Side chains at the interface of a minibinder and viral protein V2

The starting design is an 85-residue minibinder that lays an N-terminal loop and two helices against protein V2 of Tomato yellow leaf curl Sardinia virus. All structures and binding effects here are computed, not measured.

Target sequence: MWDPLLNEFPDSVHGLRCMLAIKYLQLVEETYEPNTLGHDLIRDLISVIRARDYAEANRRYTNFNARLEGSSKTELRQPVYQPCCCPHCPRHQASIMDLQAHVSKAADVQNVQKP

Starting design: PLFNLPREVRLRIKRELIRESVEMGEEIVERAKRDSKGERAAREIENFLIEQIRMLAKESGDPDIRRMAREAIEEIRRRFRRYRQ

Folding the sequences together gives this model.
Amino acid sequence: MWDPLLNEFPDSVHGLRCMLAIKYLQLVEETYEPNTLGHDLIRDLISVIRARDYAEANRRYTNFNARLEGSSKTELRQPVYQPCCCPHCPRHQASIMDLQAHVSKAADVQNVQKP
Amino acid sequence: PLFNLPREVRLRIKRELIRESVEMGEEIVERAKRDSKGERAAREIENFLIEQIRMLAKESGDPDIRRMAREAIEEIRRRFRRYRQ
Repeated sequence: MWDPLLNEFPDSVHGLRCMLAIKYLQLVEETYEPNTLGHDLIRDLISVIRARDYAEANRRYTNFNARLEGSSKTELRQPVYQPCCCPHCPRHQASIMDLQAHVSKAADVQNVQKP
Repeated sequence: PLFNLPREVRLRIKRELIRESVEMGEEIVERAKRDSKGERAAREIENFLIEQIRMLAKESGDPDIRRMAREAIEEIRRRFRRYRQ
């Protein structure tokens, strides 16, 4: 339940949003049968969020939902969820999954060195 | 709908997220007893948890989830009471 691999006390709303997003994805993962592509993709997404690679997490999240909807690839040139830098934005307050947009913005600001 | 989930599955997930929010609140309160950094976090986190639970209940339209949300918010306010001053 509590994830000891984060090894951090959630001392901010940002950290708590990440933990709730991970819990949400774990619950979604339970709706997929083991050893299926969907199950593995969600498990990998959780690992990316734990590693704090939020840009990659956003890309994987967008890709996964596009596969489920069967959308035209030309219509997927724009991200399904845009990063949100505005604290007053209703998207910050609407759902746990808006966490990806908020978290991705924070990661972009803090990370100036390439891996 | 995200991850193309049936409505009943989405409602079950919302109920579990409300329960998880209460459990996270309890853990934060326990850690705040040991650390002044946790005490500052506790004040900010109470508001976030309450707003998150309200959003989960508002979007569902399910009377049982609304009842769970009210009970969860009352529990959170009770546990965080000492940090609201």

From the binder's loop, F3 reaches among target Y24, L25, V28, Y61, F64 and L68, and its backbone hydrogen-bonds to target N65. The first helix sets I13 and L17 against target Y24 and L27, and I28 against target F9 and P10. The second helix rests F48 on target V13, L16, R17 and L20. Each mutant is built on and compared with the working design, the best so far.

In the I28L/Q52H mutant, predicted recognition of the target is poorer. Beforehand, binder I28 lies against target F9 and P10, and binder Q52 grazes target L20. The mutant cannot be placed reliably, so either the altered branching or the new imidazole ring could be responsible. The start remains the working design.

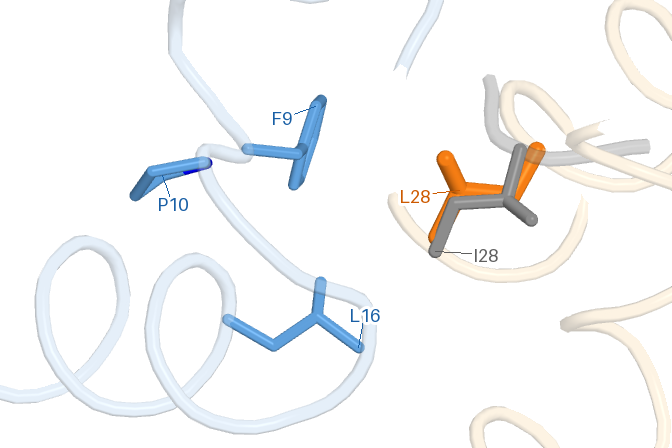
I28L beside target F9, P10 and L16, with the old side chain gray, the new one orange and target residues blue. In every panel, a dashed line is a polar contact in that particular model; some don't hold up in repeat predictions, and the text doesn't count them.

When L2P/E27R is modeled, the complex is greatly stabilized. The binder shifts, and its P2 only brushes target Y61 and N65, where leucine leaned on Y61. Binder position 27 trades target W2 for L6. Proline may stiffen the loop, and arginine may suit the target's acidic N-terminal stretch better than glutamate, but their effects cannot be separated. Both edits enter the working design.

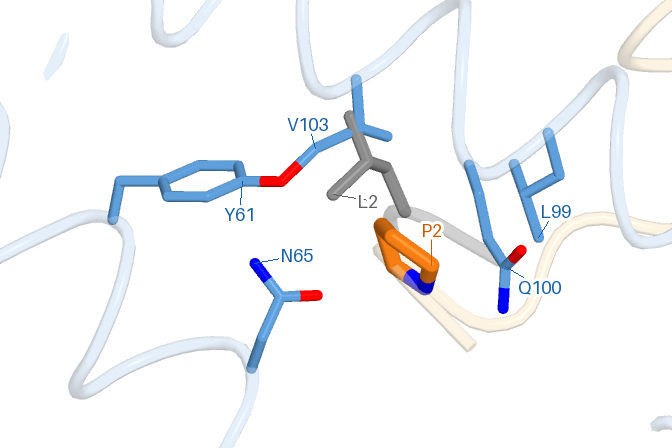
L2P near target Y61 and N65, with the old binder laid onto the new pose.

The L5F/E44V mutant shows much poorer predicted binding and is set aside. Binder L5 lightly meets target V28 and T31, and binder E44 lies against target V13, but no dependable arrangement emerges for their replacements. The ring might crowd the loop, or valine might weaken the second helix.

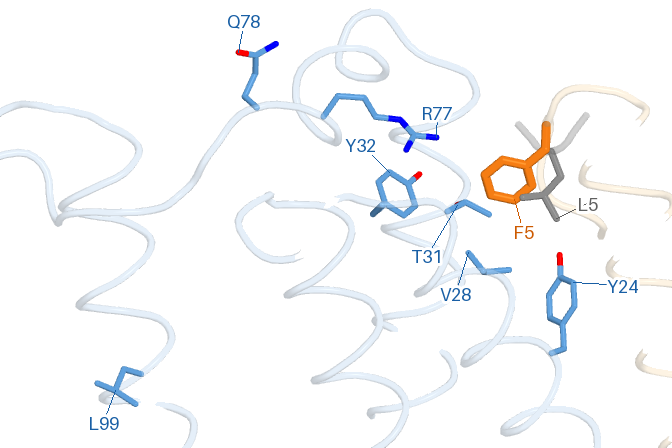
L5F with nearby target residues, including V28, T31 and Y32.

In the F3S/L56W mutant, computed recognition is probably poorer. Serine cannot fill the hydrophobic pocket that holds binder F3, and only skims target L68 and E69. Binder W56 reaches target L20, while binder M24 loses it in the shifted pose. The emptied pocket is a plausible cost, though not an isolated one. Neither edit is kept.

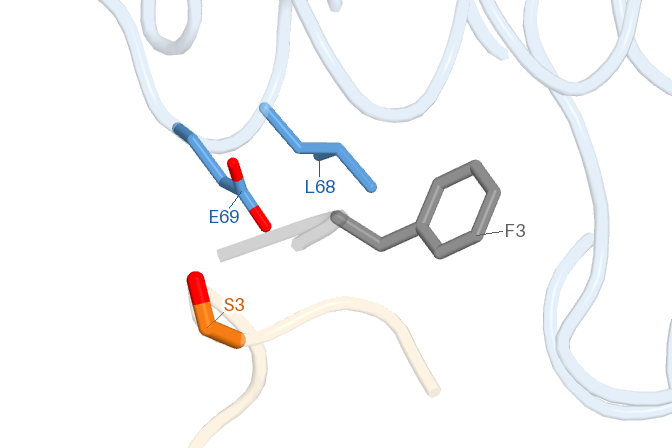
F3S near target L68 and E69, with the old binder laid onto the new pose.

When P6V/K14S is modeled, the complex is strongly destabilized, and the pair is dropped. Neither original residue holds a steady contact with the target, and the mutant's placement is uncertain, so contacts do not explain the result. Losing proline's rigidity or lysine's helical preference might disturb the binder's own shape.

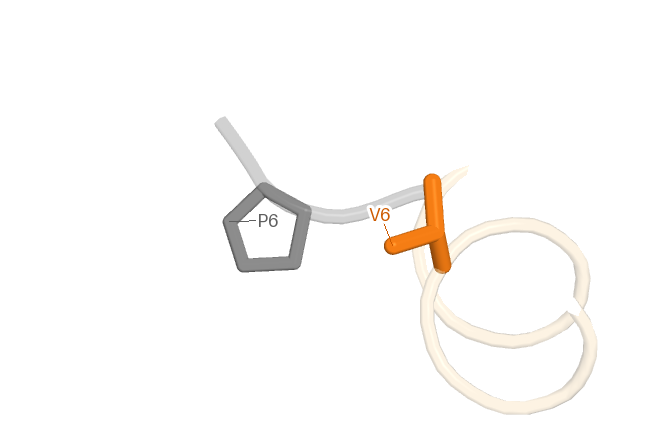
P6V, with the old binder laid onto the new pose and no target residue close enough to draw.

The P2L/A41K mutant probably shows poorer predicted binding. Restored binder L2 lies on target Y61, K114 and P115, and binder K41 forms a salt bridge with target D11, which alanine only grazed. As the pose moves, however, binder F3 loses target I42 and binder I28 loses target P10. New contacts need not add up to a better design, and P2 and A41 stay.

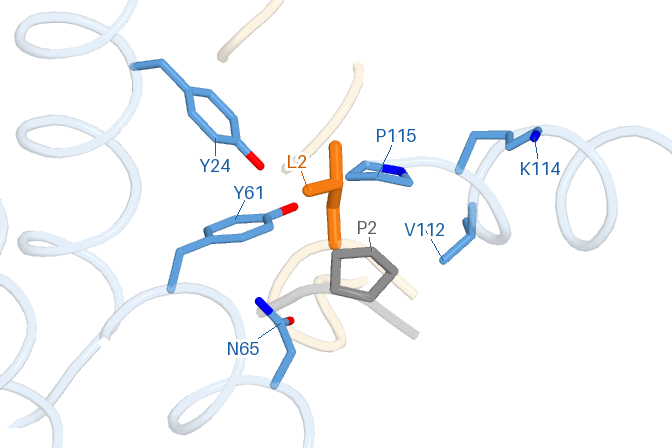
P2L near target Y61, V112, K114 and P115, with the old binder laid onto the new pose.

In the I13M/E20Q mutant, predicted recognition is much poorer. Binder M13 keeps target Y24 and L27 and adds V28. Binder Q20 stays on target K23 and hydrogen-bonds to the backbone of target M1. These gains do not account for the drop. Methionine may be costlier to hold still, or glutamine may sacrifice an attraction to the lysine. Both edits are discarded.

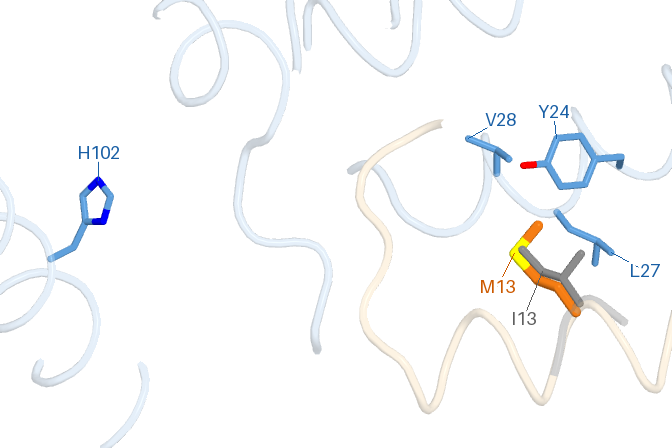
I13M beside target Y24, L27 and V28.

When E16V is modeled, the stability of the complex is essentially unaffected. Valine rests on target L27 just as glutamate does, suggesting that this contact needs a few side-chain carbons more than a charge. The working design keeps E16.

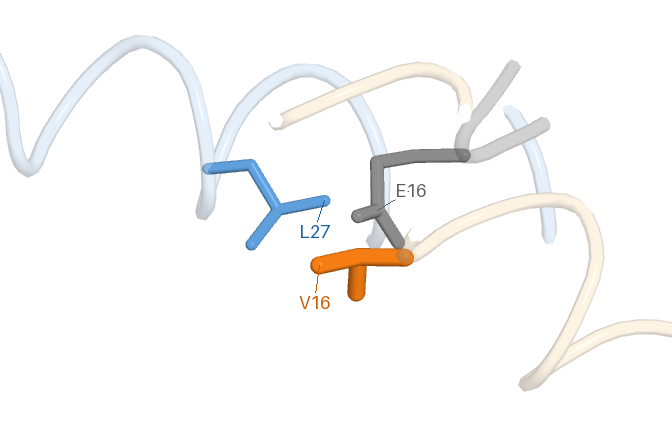
E16V beside target L27.

The F3W/A41K mutant shows about the same predicted binding. Binder W3 leaves the phenylalanine's pocket for target L37, G38, L41 and R67, and its backbone hydrogen bond moves from target N65 to Y32. Binder K41 again pairs with target D11. The larger ring may find compensation on another mostly hydrophobic patch. Neither edit is carried forward.

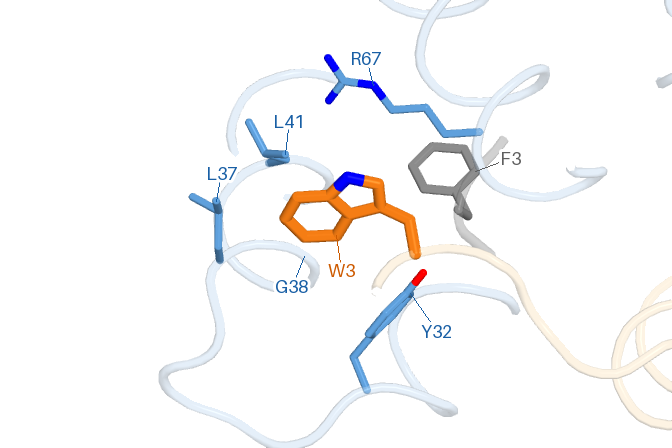
F3W among target Y32, L37, G38, L41 and R67, with the old binder laid onto the new pose.

In the L17V/S60Y mutant, computed recognition is about intact. Binder L17 spans target K23, Y24 and L27, whereas the shorter valine reaches only Y24. Binder position 60 has no lasting contact in either form. New contacts in the shifted pose, such as binder I13 with target V28, may offset the loss. The working design is unchanged.

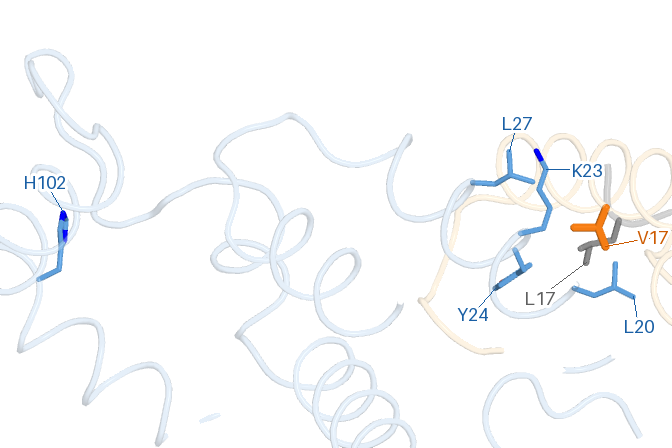
L17V with nearby target residues, including K23, Y24 and L27.

When R27F/L56E is modeled, the complex is probably destabilized. Binder F27 retains target L6 and adds W2, and position 56, previously free of the target, just reaches its H102. Meanwhile binder M24 loses target L16 and binder I28 loses target P10. Those losses, or the move toward negative charge, may outweigh the aromatic contact. The pair is left behind.

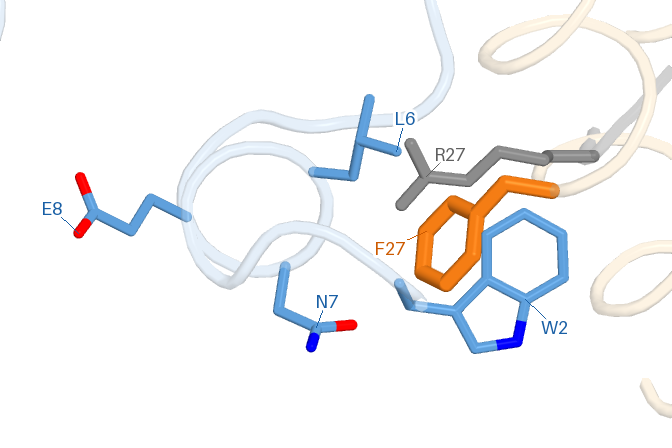
R27F beside target W2, L6, N7 and E8.

The P2W/R31V mutant shows far poorer predicted binding and is not kept. In the working design, P2 sits lightly on target Y61 and N65, and R31 lies against target F9. The mutant has no trustworthy pose. Tryptophan may be too bulky for the loop, or valine too short to reach the target's ring.

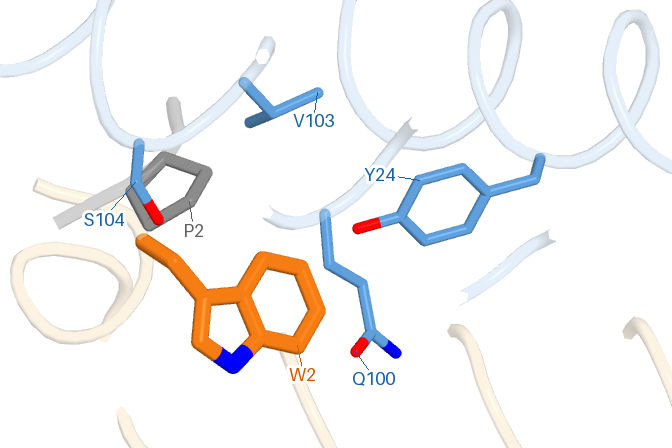
P2W near target Y24, Q100, V103 and S104, with the old binder laid onto the new pose.

In the L17I/F48W mutant, predicted recognition is probably poorer. Both new side chains keep their predecessors' partners, with binder W48 still over target V13, L16, R17 and L20. Yet the binder moves, and its M24 parts from target L16 and L20, perhaps because the larger ring props the surfaces apart. Binder L17 and F48 remain.

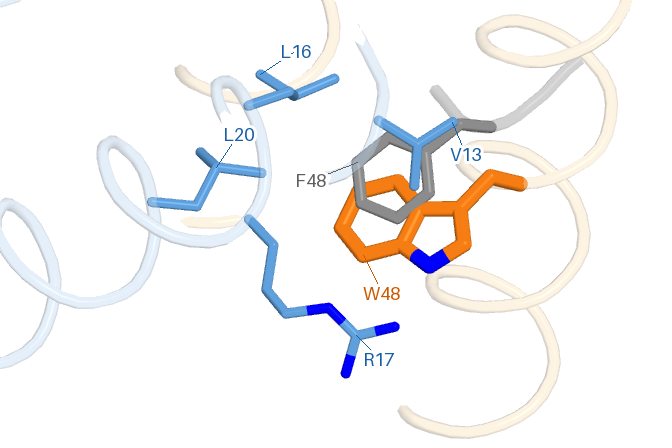
F48W against target V13, L16, R17 and L20.

When E23R/I28L is modeled, the complex is stabilized, and this becomes the working design. Binder position 28 turns from target F9 and P10 to L16, a good hydrophobic partner for leucine. Binder position 23 makes no steady contact before or after, though its reversed charge could act at a distance. I28L fared worse alongside Q52H on the starting design, so the accompanying edits appear to matter, and leucine cannot take sole credit.

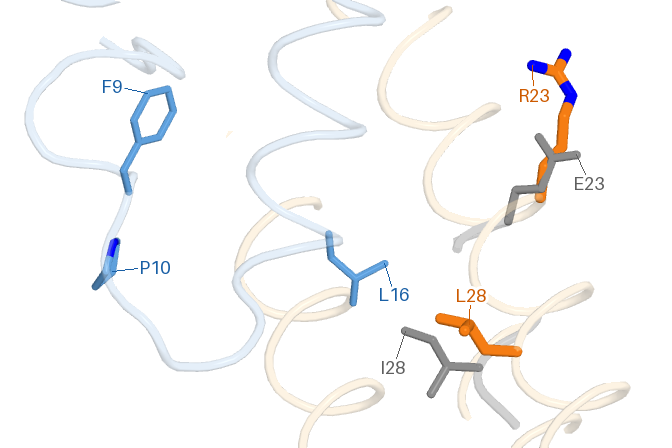
I28L and E23R, with target F9, P10 and L16.

The D35Y mutant shows essentially unchanged predicted binding. Where aspartate has no stable partner on the target, tyrosine lies against target F9 and hydrogen-bonds to its backbone. Pinning down a target loop may cost about as much as these contacts return. The working design keeps D35.

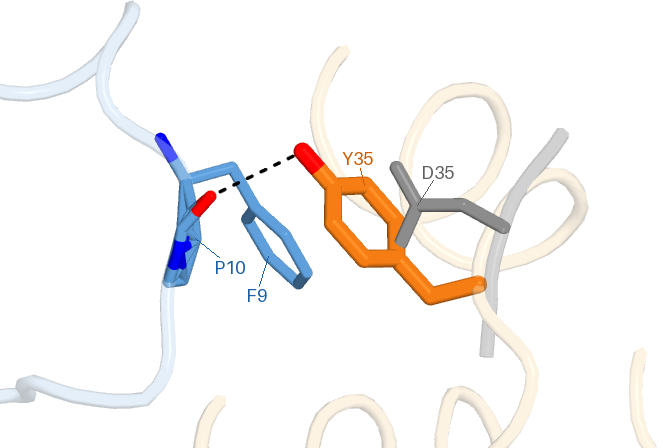
D35Y beside target F9 and P10, with the old binder laid onto the new pose.

In the M55R mutant, predicted recognition is slightly better, and the edit is kept. The pose adjusts, but neither side chain consistently touches the target, so contacts offer no explanation. Arginine may simply suit a position in solvent better than methionine.

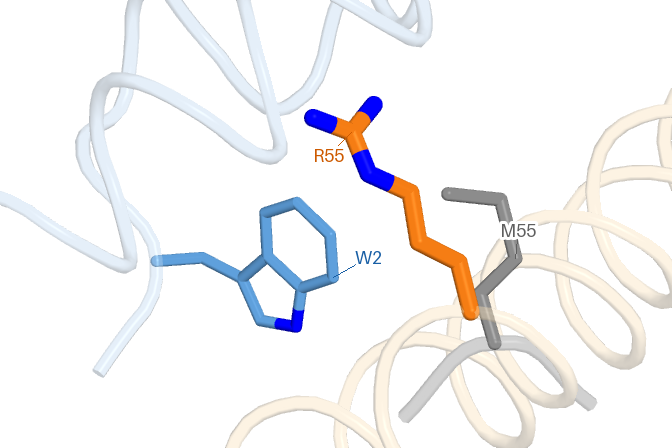
M55R, with target W2.

The best design overall therefore carries L2P/E23R/E27R/I28L/M55R. It is predicted to bind far better than the start, and its interface is modeled with confidence.

Final design: PPFNLPREVRLRIKRELIRESVRMGERLVERAKRDSKGERAAREIENFLIEQIRRLAKESGDPDIRRMAREAIEEIRRRFRRYRQ

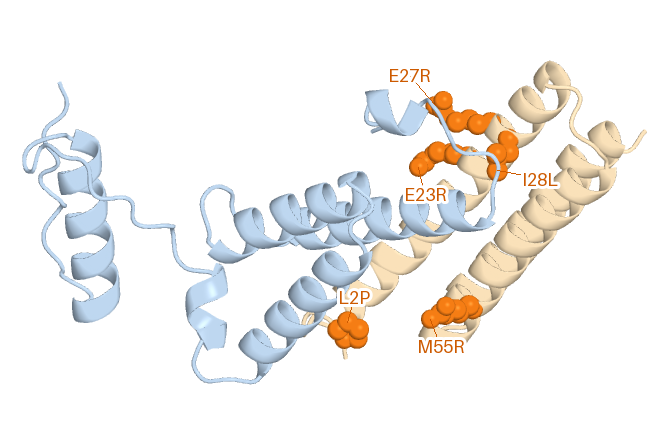
The whole final complex, with the target pale blue, the binder pale orange and side chains that differ from the start as orange spheres.

Against this target, the predictions favor a hydrophobic binder face running from the loop across both helices. They favor an aromatic residue at position 3, with phenylalanine fitting the pocket around target Y24, Y61 and F64. Aliphatic side chains at 13 and 17 cover target Y24 and L27, while binder M24, L28, I45 and F48 cover the patch around target L16 and L20. At the edges, binder E20 meets target K23, and binder R27 and R31 lie against target W2 and F9. The favored binder also has proline at 2 and arginines at 23 and 55, although only the arginine at 55 is tested alone.

Binder positions 16 and 35 tolerate the replacements tried, without gain. The predictions argue most strongly against L5F/E44V, P6V/K14S, I13M/E20Q and P2W/R31V, and more tentatively against the pairs that remove the ring at 3 or enlarge it at 48. They give no reason to keep an edit merely because it adds a contact.